Changes to a nanobody against dTTP/UTP pyrophosphatase

The target is dTTP/UTP pyrophosphatase from the Terrabacteria group: MLILASSSPRRQLLLKKVVEDFSIRVPDYDERSLHLPPESLALEESKMKAYAVFSLHPQDEVLACDTTVVLKGEVLGKPKSEEDAIAMLLRESGQWQTVLSGYTYLRKGKEISRTVATKVLFNPLSEEQIREYVATKKPLDKAGAYGIQDDYPLIASIQGSFDNVMGLPTEALIKHVKPFLRTK

The starting nanobody, numbered sequentially along its chain: QVQLVESGGGLVQAGGSLRLSCAASGFDASRSVMGWYRQAPGKEREFVAAIIIRVRYTYYADSVKGRFTISRDNAKNTVYLQMNSLKPEDTAVYYCAVIGLSSGTEGELELYWGQGTQVTVSS

Modelled complex:
């Protein structure tokens, strides 16, 4: 049985593009307990989450993912408040950023752990547009204070995977993980 | 060669305590998860507790949370399981385990097991 080690509704929806059946286990892991450079953080966080679940289910297959937003070398986490979300979005306006996902697949006899990068260019956004978006409350639980799926015209261009920006690099999973799955 | 040697098992009254030790060698601790599993008569081997060595992150099966504590002595490469408030249903053979990891984008994931140490909790 493939287990998705995530509570994210977006990752659950996206994984359906890769496999028909899977179960969900929320990892007993305090995210961001690692002090690592941005380029390594998502990968190592995905490993920690995968190991936490795999230890309880060593006879199963486990997939975990972690996604970070990097703007000018700085990791953008979840906003702490509406004001923080507004400040974050003002910084992102009109700028390129990198969305890095790390994913880790584990089963007895197999480990796959990879990073996927996608470059994202924000539209220039006025403070009024940003405040309107933040008022929806949608950005408050998301890294970088945005969701590309939020049906708001935030993004001018993407170089890479849309699904990666949503939180799960389904194209990479189909290419590098799906051939090794025992669960279909 | 990964080698795991458990000790510290025995007979104890319900409500009592035991401390298990696992002396470990033959693997890169910085890239490993170490833990404890148990197998009661007629049951499958089940997870008890683990520590992710590099970051000292610990986690537990629900049935033992609050009663058992896993820890590590870096100097001796030894992992401990402190078992408090023991119950008869904790009776089992306790196995030390290592989950060894690769450093690349792909690798083999192996579980290594010790020989086990018997824990018997009398009512």
């Amino acid at each position: 049985m493939l287990i998705l080690a995530s509570s994210s509704p977006r990752r659950q929806l996206l994984l359906k593009k890769v496999v028909e059946d899977f179960s969900i286990r929320v990892p007993d892991y305090d995210e961001r307990s690692l002090h690592l450079p941005p380029e390594s953080l998502a990968l190592e966080e995905s490993k920690m989450k995968a190991y936490a679940v795999f230890s309880l289910h060593p006879q199963d297959e486990v997939l975990a993912c972690d996604t970070t937003v990097v703007l000018k070398g700085e990791v953008l986490g979840k906003p702490k408040s509406e004001e923080d979300a507004i400040a974050m979005l003002l910084r992102e306006s009109g700028q390129w950023q990198t969305v890095l996902s790390g994913y880790t697949y584990l089963r007895k006899g197999k480990e796959i752990s990879r990073t996927v990068a996608t470059k994202v260019l924000f539209n220039p956004l006025s403070e009024e547009q940003i405040r309107e978006y933040v008022a929806t409350k949608k950005p408050l639980d998301k890294a970088g204070a945005y969701g590309i799926q939020d049906d708001y015209p935030l993004i001018a261009s993407i170089q890479g995977s849309f699904d990666n920006v949503m939180g799960l690099p389904t194209e990479a999973l189909i290419k590098h993980v799906k051939p090794f799955l025992r669960t279909k | 060669q990964v080698q795991l040697v458990e000790s510290g098992g025995g007979l104890v009254q319900a409500g009592g305590s035991l401390r298990l030790s696992c002396a470990a060698s033959g693997f890169d601790a910085s890239r490993s998860v170490m833990g404890w599993y148990r197998q009661a008569p007629g049951k499958e081997r089940e997870f008890v507790a683990a520590i992710i060595i590099r970051v000292r992150y610990t986690y537990y099966a629900d049935s033992v949370k609050g009663r058992f504590t896993i820890s590590r002595d870096n100097a001796k490469n030894t992992v401990y399981l402190q078992m408090n408030s023991l119950k008869p249903e904790d009776t089992a053979v306790y196995y030390c385990a290592v989950i060894g990891l690769s450093s690349g984008t792909e690798g083999e994931l192996e579980l290594y097991w010790g020989q086990g140490t018997q824990v018997t909790v009398s009512s």

Every structure and every effect on binding described here is a computational prediction, not a measurement.

1. What does G to S at position 107, in the binder's CDR3 loop, do? The change is predicted to weaken binding. The glycine makes a backbone-to-backbone hydrogen bond with target E111, whereas the serine variant cannot be placed reliably on the target, leaving no new contacts to explain the result. Glycine stays.

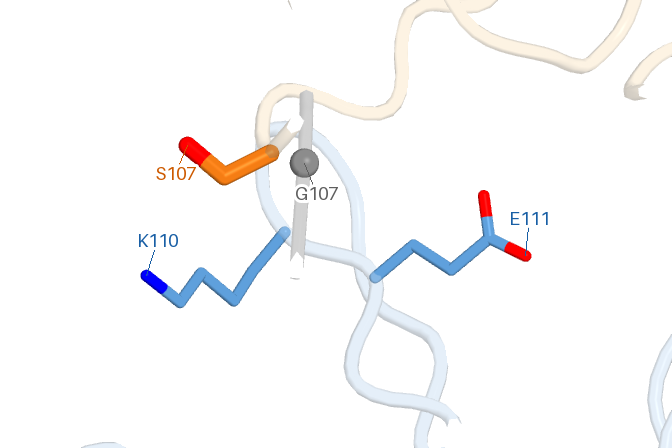
G to S at position 107 beside target K110 and E111, with the old side chain gray, the new one orange and target residues blue. Each close-up shows one of several predicted models, with close polar atoms joined by dashes; some don't hold up in repeat predictions, and the text doesn't count them.

2. How does G to P at position 100, also in CDR3, fare? The modelled interface improves, and this becomes the best design so far. Neither residue has a steady contact with the target, but binder L109 gains packing against target E111. Proline restricts the backbone, so it may help by holding the loop in a useful shape.

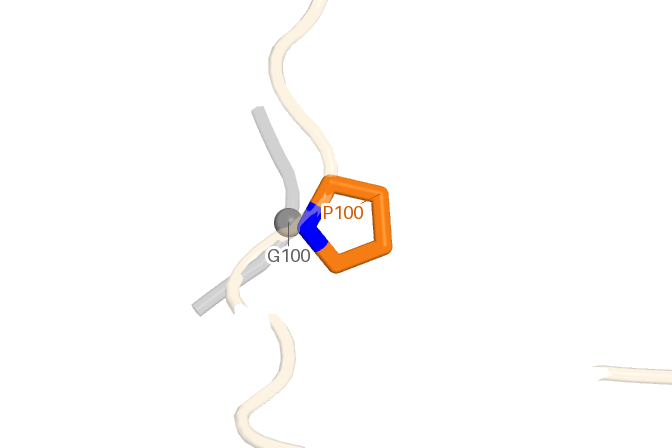
G to P at position 100, with no target residue near enough to draw.

3. What comes of L to F at position 111, late in CDR3? It is expected to reduce affinity and is not kept. Leucine only grazes target P58, while phenylalanine rests against target F54 and P58. Binder I99, however, loses its own contact with F54, which suggests that the ring finds room at a neighbour's expense.

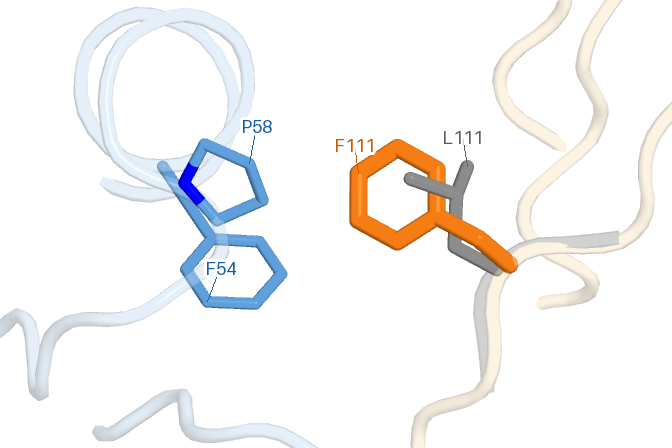
L to F at position 111, with target F54 and P58.

4. What happens with V to I at position 55 in CDR2, together with L to F at position 101 in CDR3? The pair is predicted to strengthen binding, and both changes carry forward. Valine contacts target M48, and isoleucine also reaches target Y29 and L34. F101 keeps the leucine's contact with target Y51 and adds M48. Fuller hydrophobic packing plausibly outweighs losses elsewhere, including the salt bridge from binder K65 to target D28, though this trial cannot divide the credit.

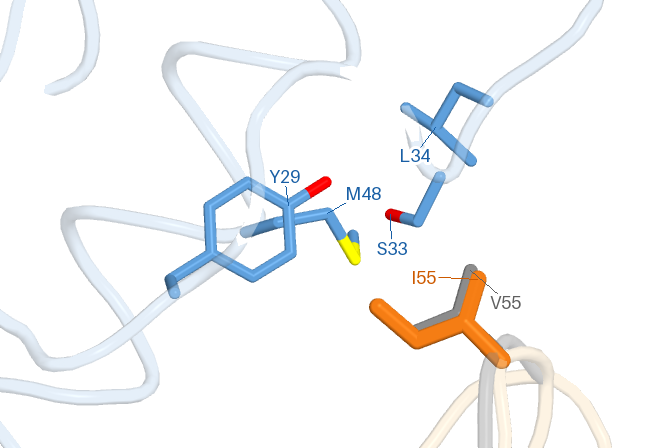
V to I at position 55, with the old binder laid onto the new pose near target Y29, S33, L34 and M48.

5. How does the design respond to S to I at position 102 in CDR3? By the model, it is far less likely to bind. Serine hydrogen-bonds to target E111 through its side chain and backbone, whereas isoleucine retains only the packing. A nonpolar group probably makes a poor substitute for a hydroxyl beside this glutamate, and serine stays.

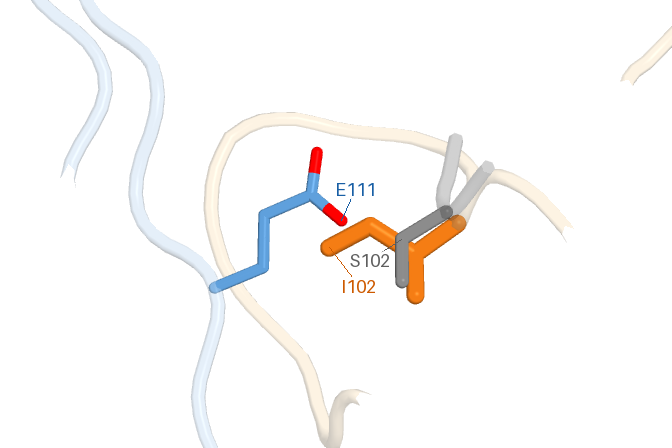
S to I at position 102, with target E111.

6. What about S to E at position 102? This is predicted to be deleterious and is dropped. The hydrogen bonding to target E111 again disappears, and the glutamate merely brushes target K47, Y51 and E111. Repulsion from E111 may contribute, but the two substitutions together point to a need for a small hydrogen-bond donor.

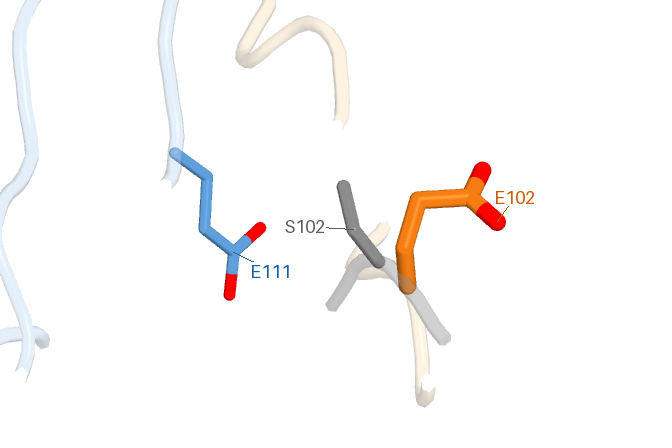
S to E at position 102, with target E111.

7. What follows from I to K at position 52 in CDR2, plus E to F at position 108 in CDR3? The modelled interface deteriorates sharply, and neither change is kept. Beforehand, I52 lightly touches target M48 and A52, and E108 skims target G109 and K110. Afterwards no dependable pose emerges. A charge beside hydrophobic residues could be costly, but either change may be responsible.

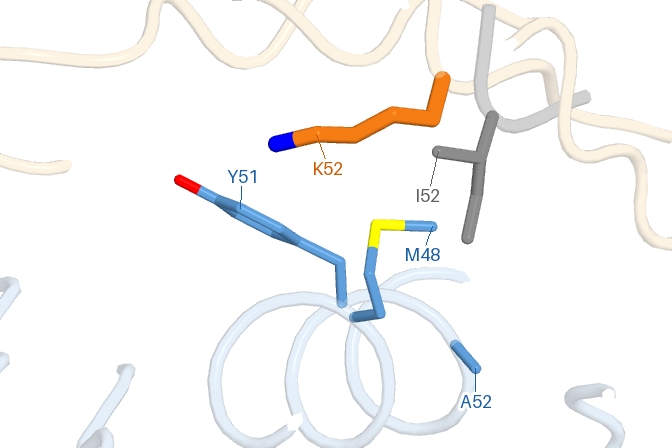
I to K at position 52, with target M48, Y51 and A52.

8. What is the effect of L to I at position 111? It is expected to enhance affinity greatly, giving a new best design so far. Leucine here lies against target P58, while isoleucine settles on target F54. Binder R54, Y57 and L109 also gain packing on target M48, A52 and Y51, respectively. Since phenylalanine reaches F54 too, that contact alone is no explanation; isoleucine's more compact shape may let the surrounding residues seat better on the helix.

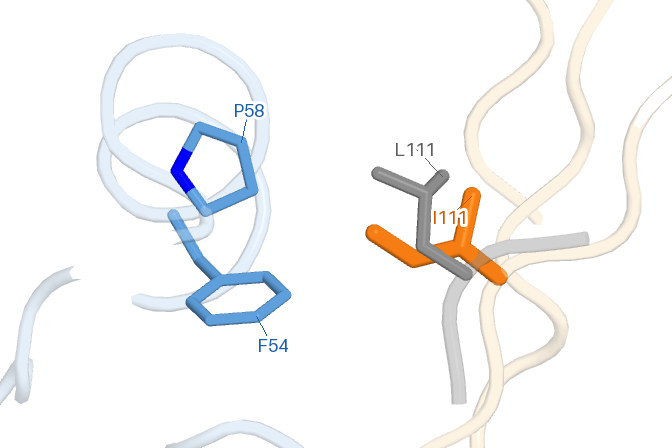
L to I at position 111, with target F54 and P58.

9. Where does S to T at position 103 in CDR3 lead? The change is predicted to be neutral, so serine remains. Neither residue holds a lasting contact with the target, and the added methyl group presumably has little to act on.

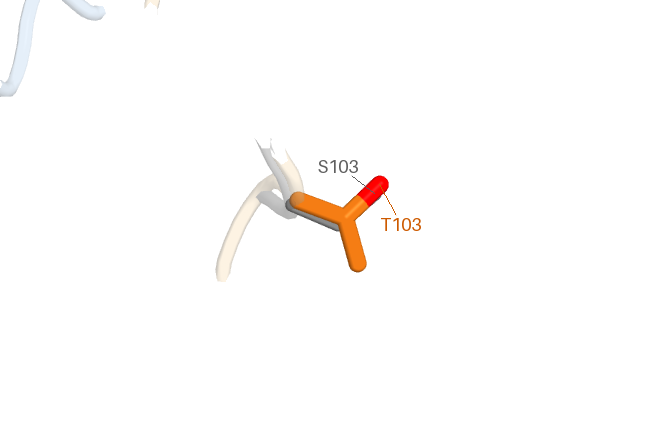
S to T at position 103, with no target residue near enough to draw.

10. How does L to F at position 109 in CDR3 turn out? Binding is predicted to weaken, and leucine is retained. It nestles among target Y51, F54, L106, R107 and K110, with a backbone hydrogen bond to target G109. Phenylalanine keeps most of that packing and adds target E111, but loses Y51 and the backbone bond. Binder S102 also loses its side-chain bond to E111, so the ring may be pushing the loop out of alignment.

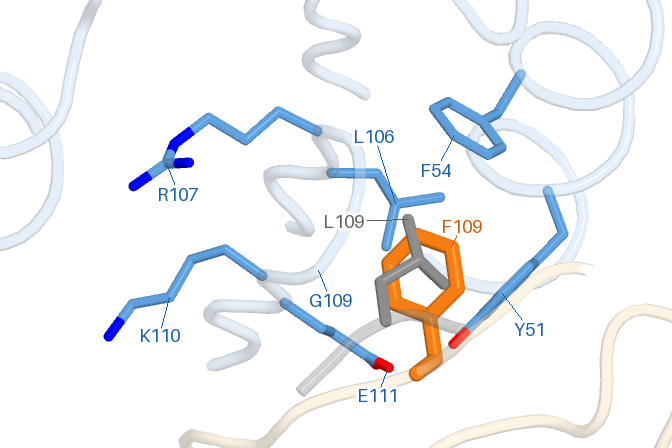
L to F at position 109, with target Y51, F54, L106, R107, G109, K110 and E111.

11. What does Y to H at position 57 in CDR2 bring? Expected affinity is about the same, and tyrosine stays. Histidine preserves the hydrogen bond to the backbone of target D28 and the packing on target D28 and Y29, while giving up target A52. Binder Y59 trades its hold on target S55 for a bond to D28. A smaller polar ring seems able to do much the same job.

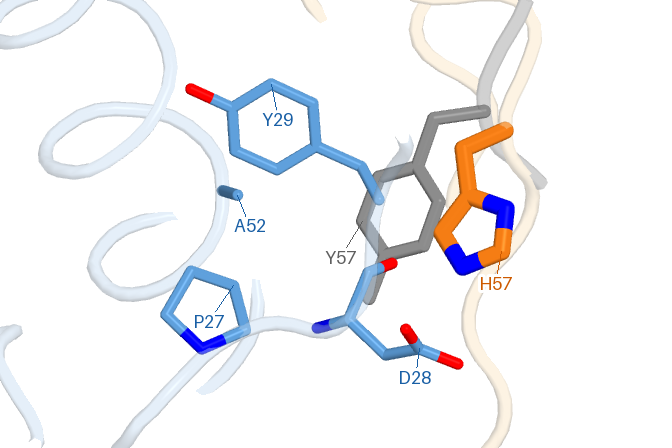
Y to H at position 57, with target P27, D28, Y29 and A52.

12. What if V to W at position 33 in CDR1 accompanies L to Y at position 109? The combination is predicted to be strongly deleterious and is discarded. Both original residues press against target Y51, and the variant has no trustworthy pose. Crowding around that tyrosine is a plausible cause, though the effects of the two changes cannot be separated.

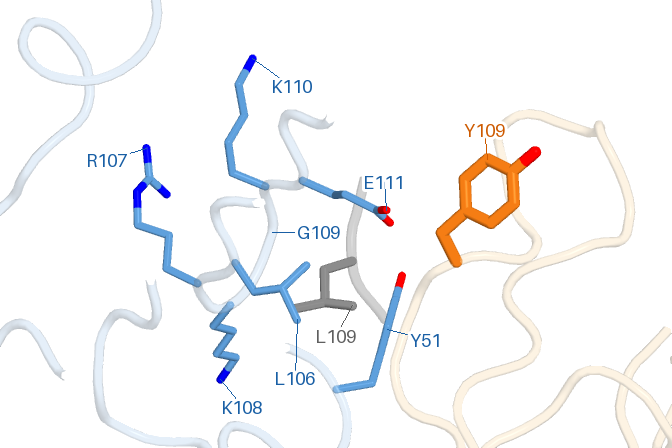
L to Y at position 109, with the variant laid onto the earlier design's pose near target Y51 and L106 through E111.

13. How do I to Y at position 55 and Y to R at position 57 behave together? The modelled interface is about as good as before, and neither is adopted. Y55 keeps target L34 and M48, loses Y29, and adds K47 and a hydrogen bond to E44. R57 leaves target D28, Y29 and A52 for D30 and M48, bonding to the backbone of target R32 but sitting near its like charge. With binder Y59 also releasing target S55, gains and losses appear to cancel.

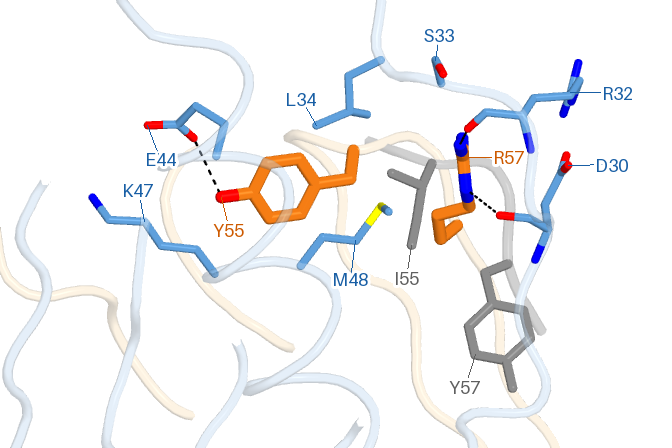
Y to R at position 57 and I to Y at position 55, with target D30, R32, S33, L34, E44, K47 and M48.

14. What results from V to Q at position 33 with L to D at position 109? The model makes this variant much less likely to bind, so both changes are dropped. Valine's packing on target Y51 and leucine's on target Y51, F54 and L106 give way to a complex that cannot be modelled with confidence. Burying polar or charged groups there is probably unfavourable, but neither change is tested alone.

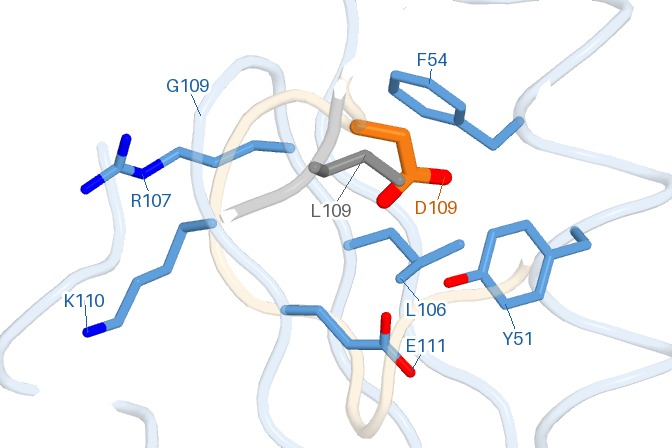
L to D at position 109, with the variant laid onto the earlier design's pose near target Y51, F54, L106, R107, G109, K110 and E111.

15. What does I to V at position 55, a return to the starting residue, do? It is expected to reduce affinity, and isoleucine stays. Valine holds target L34 but no longer reaches target Y29 or M48. This isolates one change from trial 4 and suggests that isoleucine's extra carbon contributes in its own right.

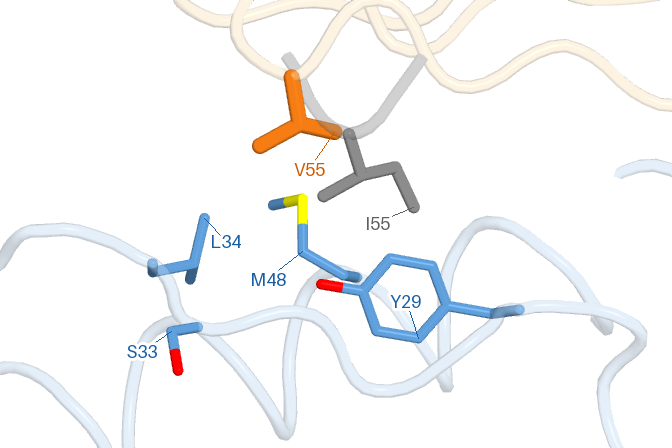
I to V at position 55, with target Y29, S33, L34 and M48.

16. How does G to Y at position 107 fare? The prediction is neutral, and glycine remains. Tyrosine preserves the backbone bond to target E111 and adds packing there, while binder S102 loses its packing on that residue. A large side chain can apparently fit, so lack of room does not explain the serine result in trial 1, which comes from an earlier design.

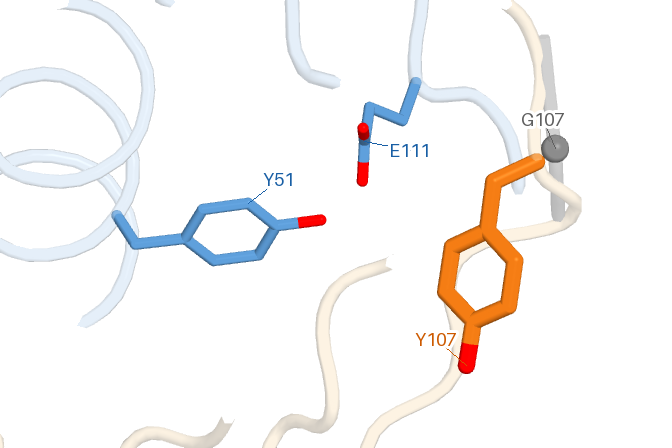
G to Y at position 107, with target Y51 and E111.

17. What comes of R to G at position 54 in CDR2? The modelled interface deteriorates, so arginine is kept. It forms a salt bridge with target E44 and lies along target L34 and M48, whereas glycine makes no steady contact. Both the lost charge and the lost packing may matter.

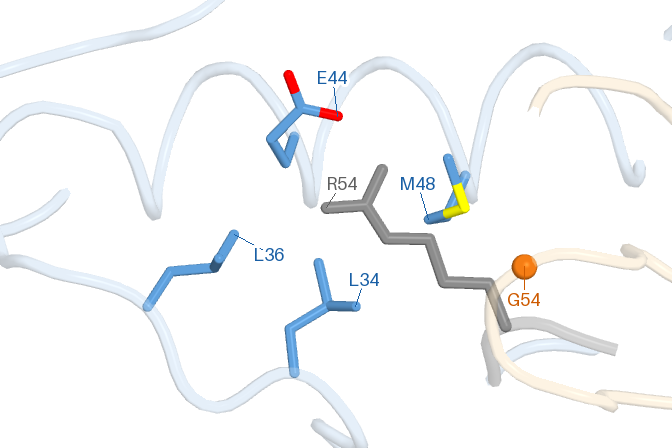
R to G at position 54, with target L34, L36, E44 and M48.

18. What happens with I to L at position 99 in CDR3? It is predicted to weaken binding greatly and is not kept. Isoleucine contacts target Y51, F54 and S55, and leucine misses S55. Binder I52 and Y57 also lose target A52, and binder R54 loses target M48. Although other contacts form, moving the side chain's branch point may shift how the binder sits on the helix.

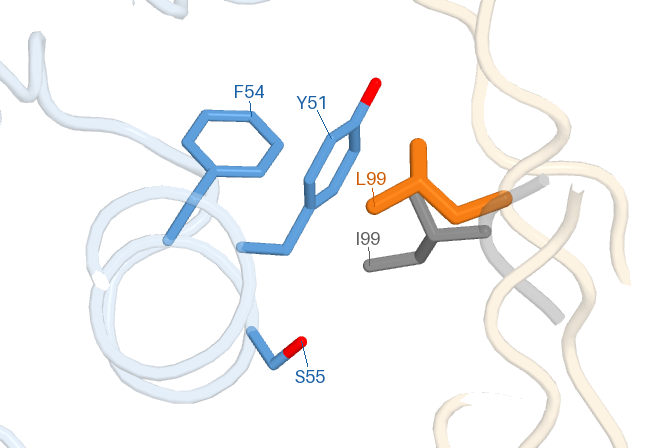
I to L at position 99, with target Y51, F54 and S55.

The best design overall comes from trial 8 and is predicted to bind far better than the start, with a confidently modelled interface. It carries V to I at position 55, G to P at position 100, L to F at position 101 and L to I at position 111.

Its sequence is: QVQLVESGGGLVQAGGSLRLSCAASGFDASRSVMGWYRQAPGKEREFVAAIIIRIRYTYYADSVKGRFTISRDNAKNTVYLQMNSLKPEDTAVYYCAVIPFSSGTEGELEIYWGQGTQVTVSS

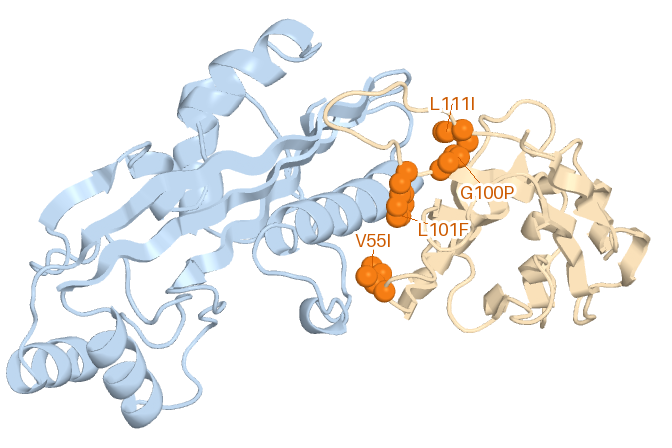
The final complex, with the target pale blue, the binder pale orange and side chains that differ from the start as orange spheres.

The predictions favour closely fitted hydrophobic side chains along the target helix bearing M48, Y51, F54 and S55. On the binder, that means isoleucine at 55, 99 and 111 and leucine at 109, alongside V33 and F101, whose separate contributions are untested. They also favour binder R54 opposite target E44, proline at 100, and a small hydrogen-bond donor at 102 facing target E111. The backbone of binder T105, G107 and L109 pairs with that of target S113, E111 and G109, an arrangement that appears worth preserving.

Binder positions 57 and 103 tolerate conservative changes, and 107 accepts tyrosine although serine fares worse. The predictions disfavour phenylalanine at 109 or 111, leucine at 99, isoleucine or glutamate at 102, and trimming the side chains at 54 or 55. They also argue against making 33 and 109 jointly bulky or jointly polar, and against combining lysine at 52 with phenylalanine at 108.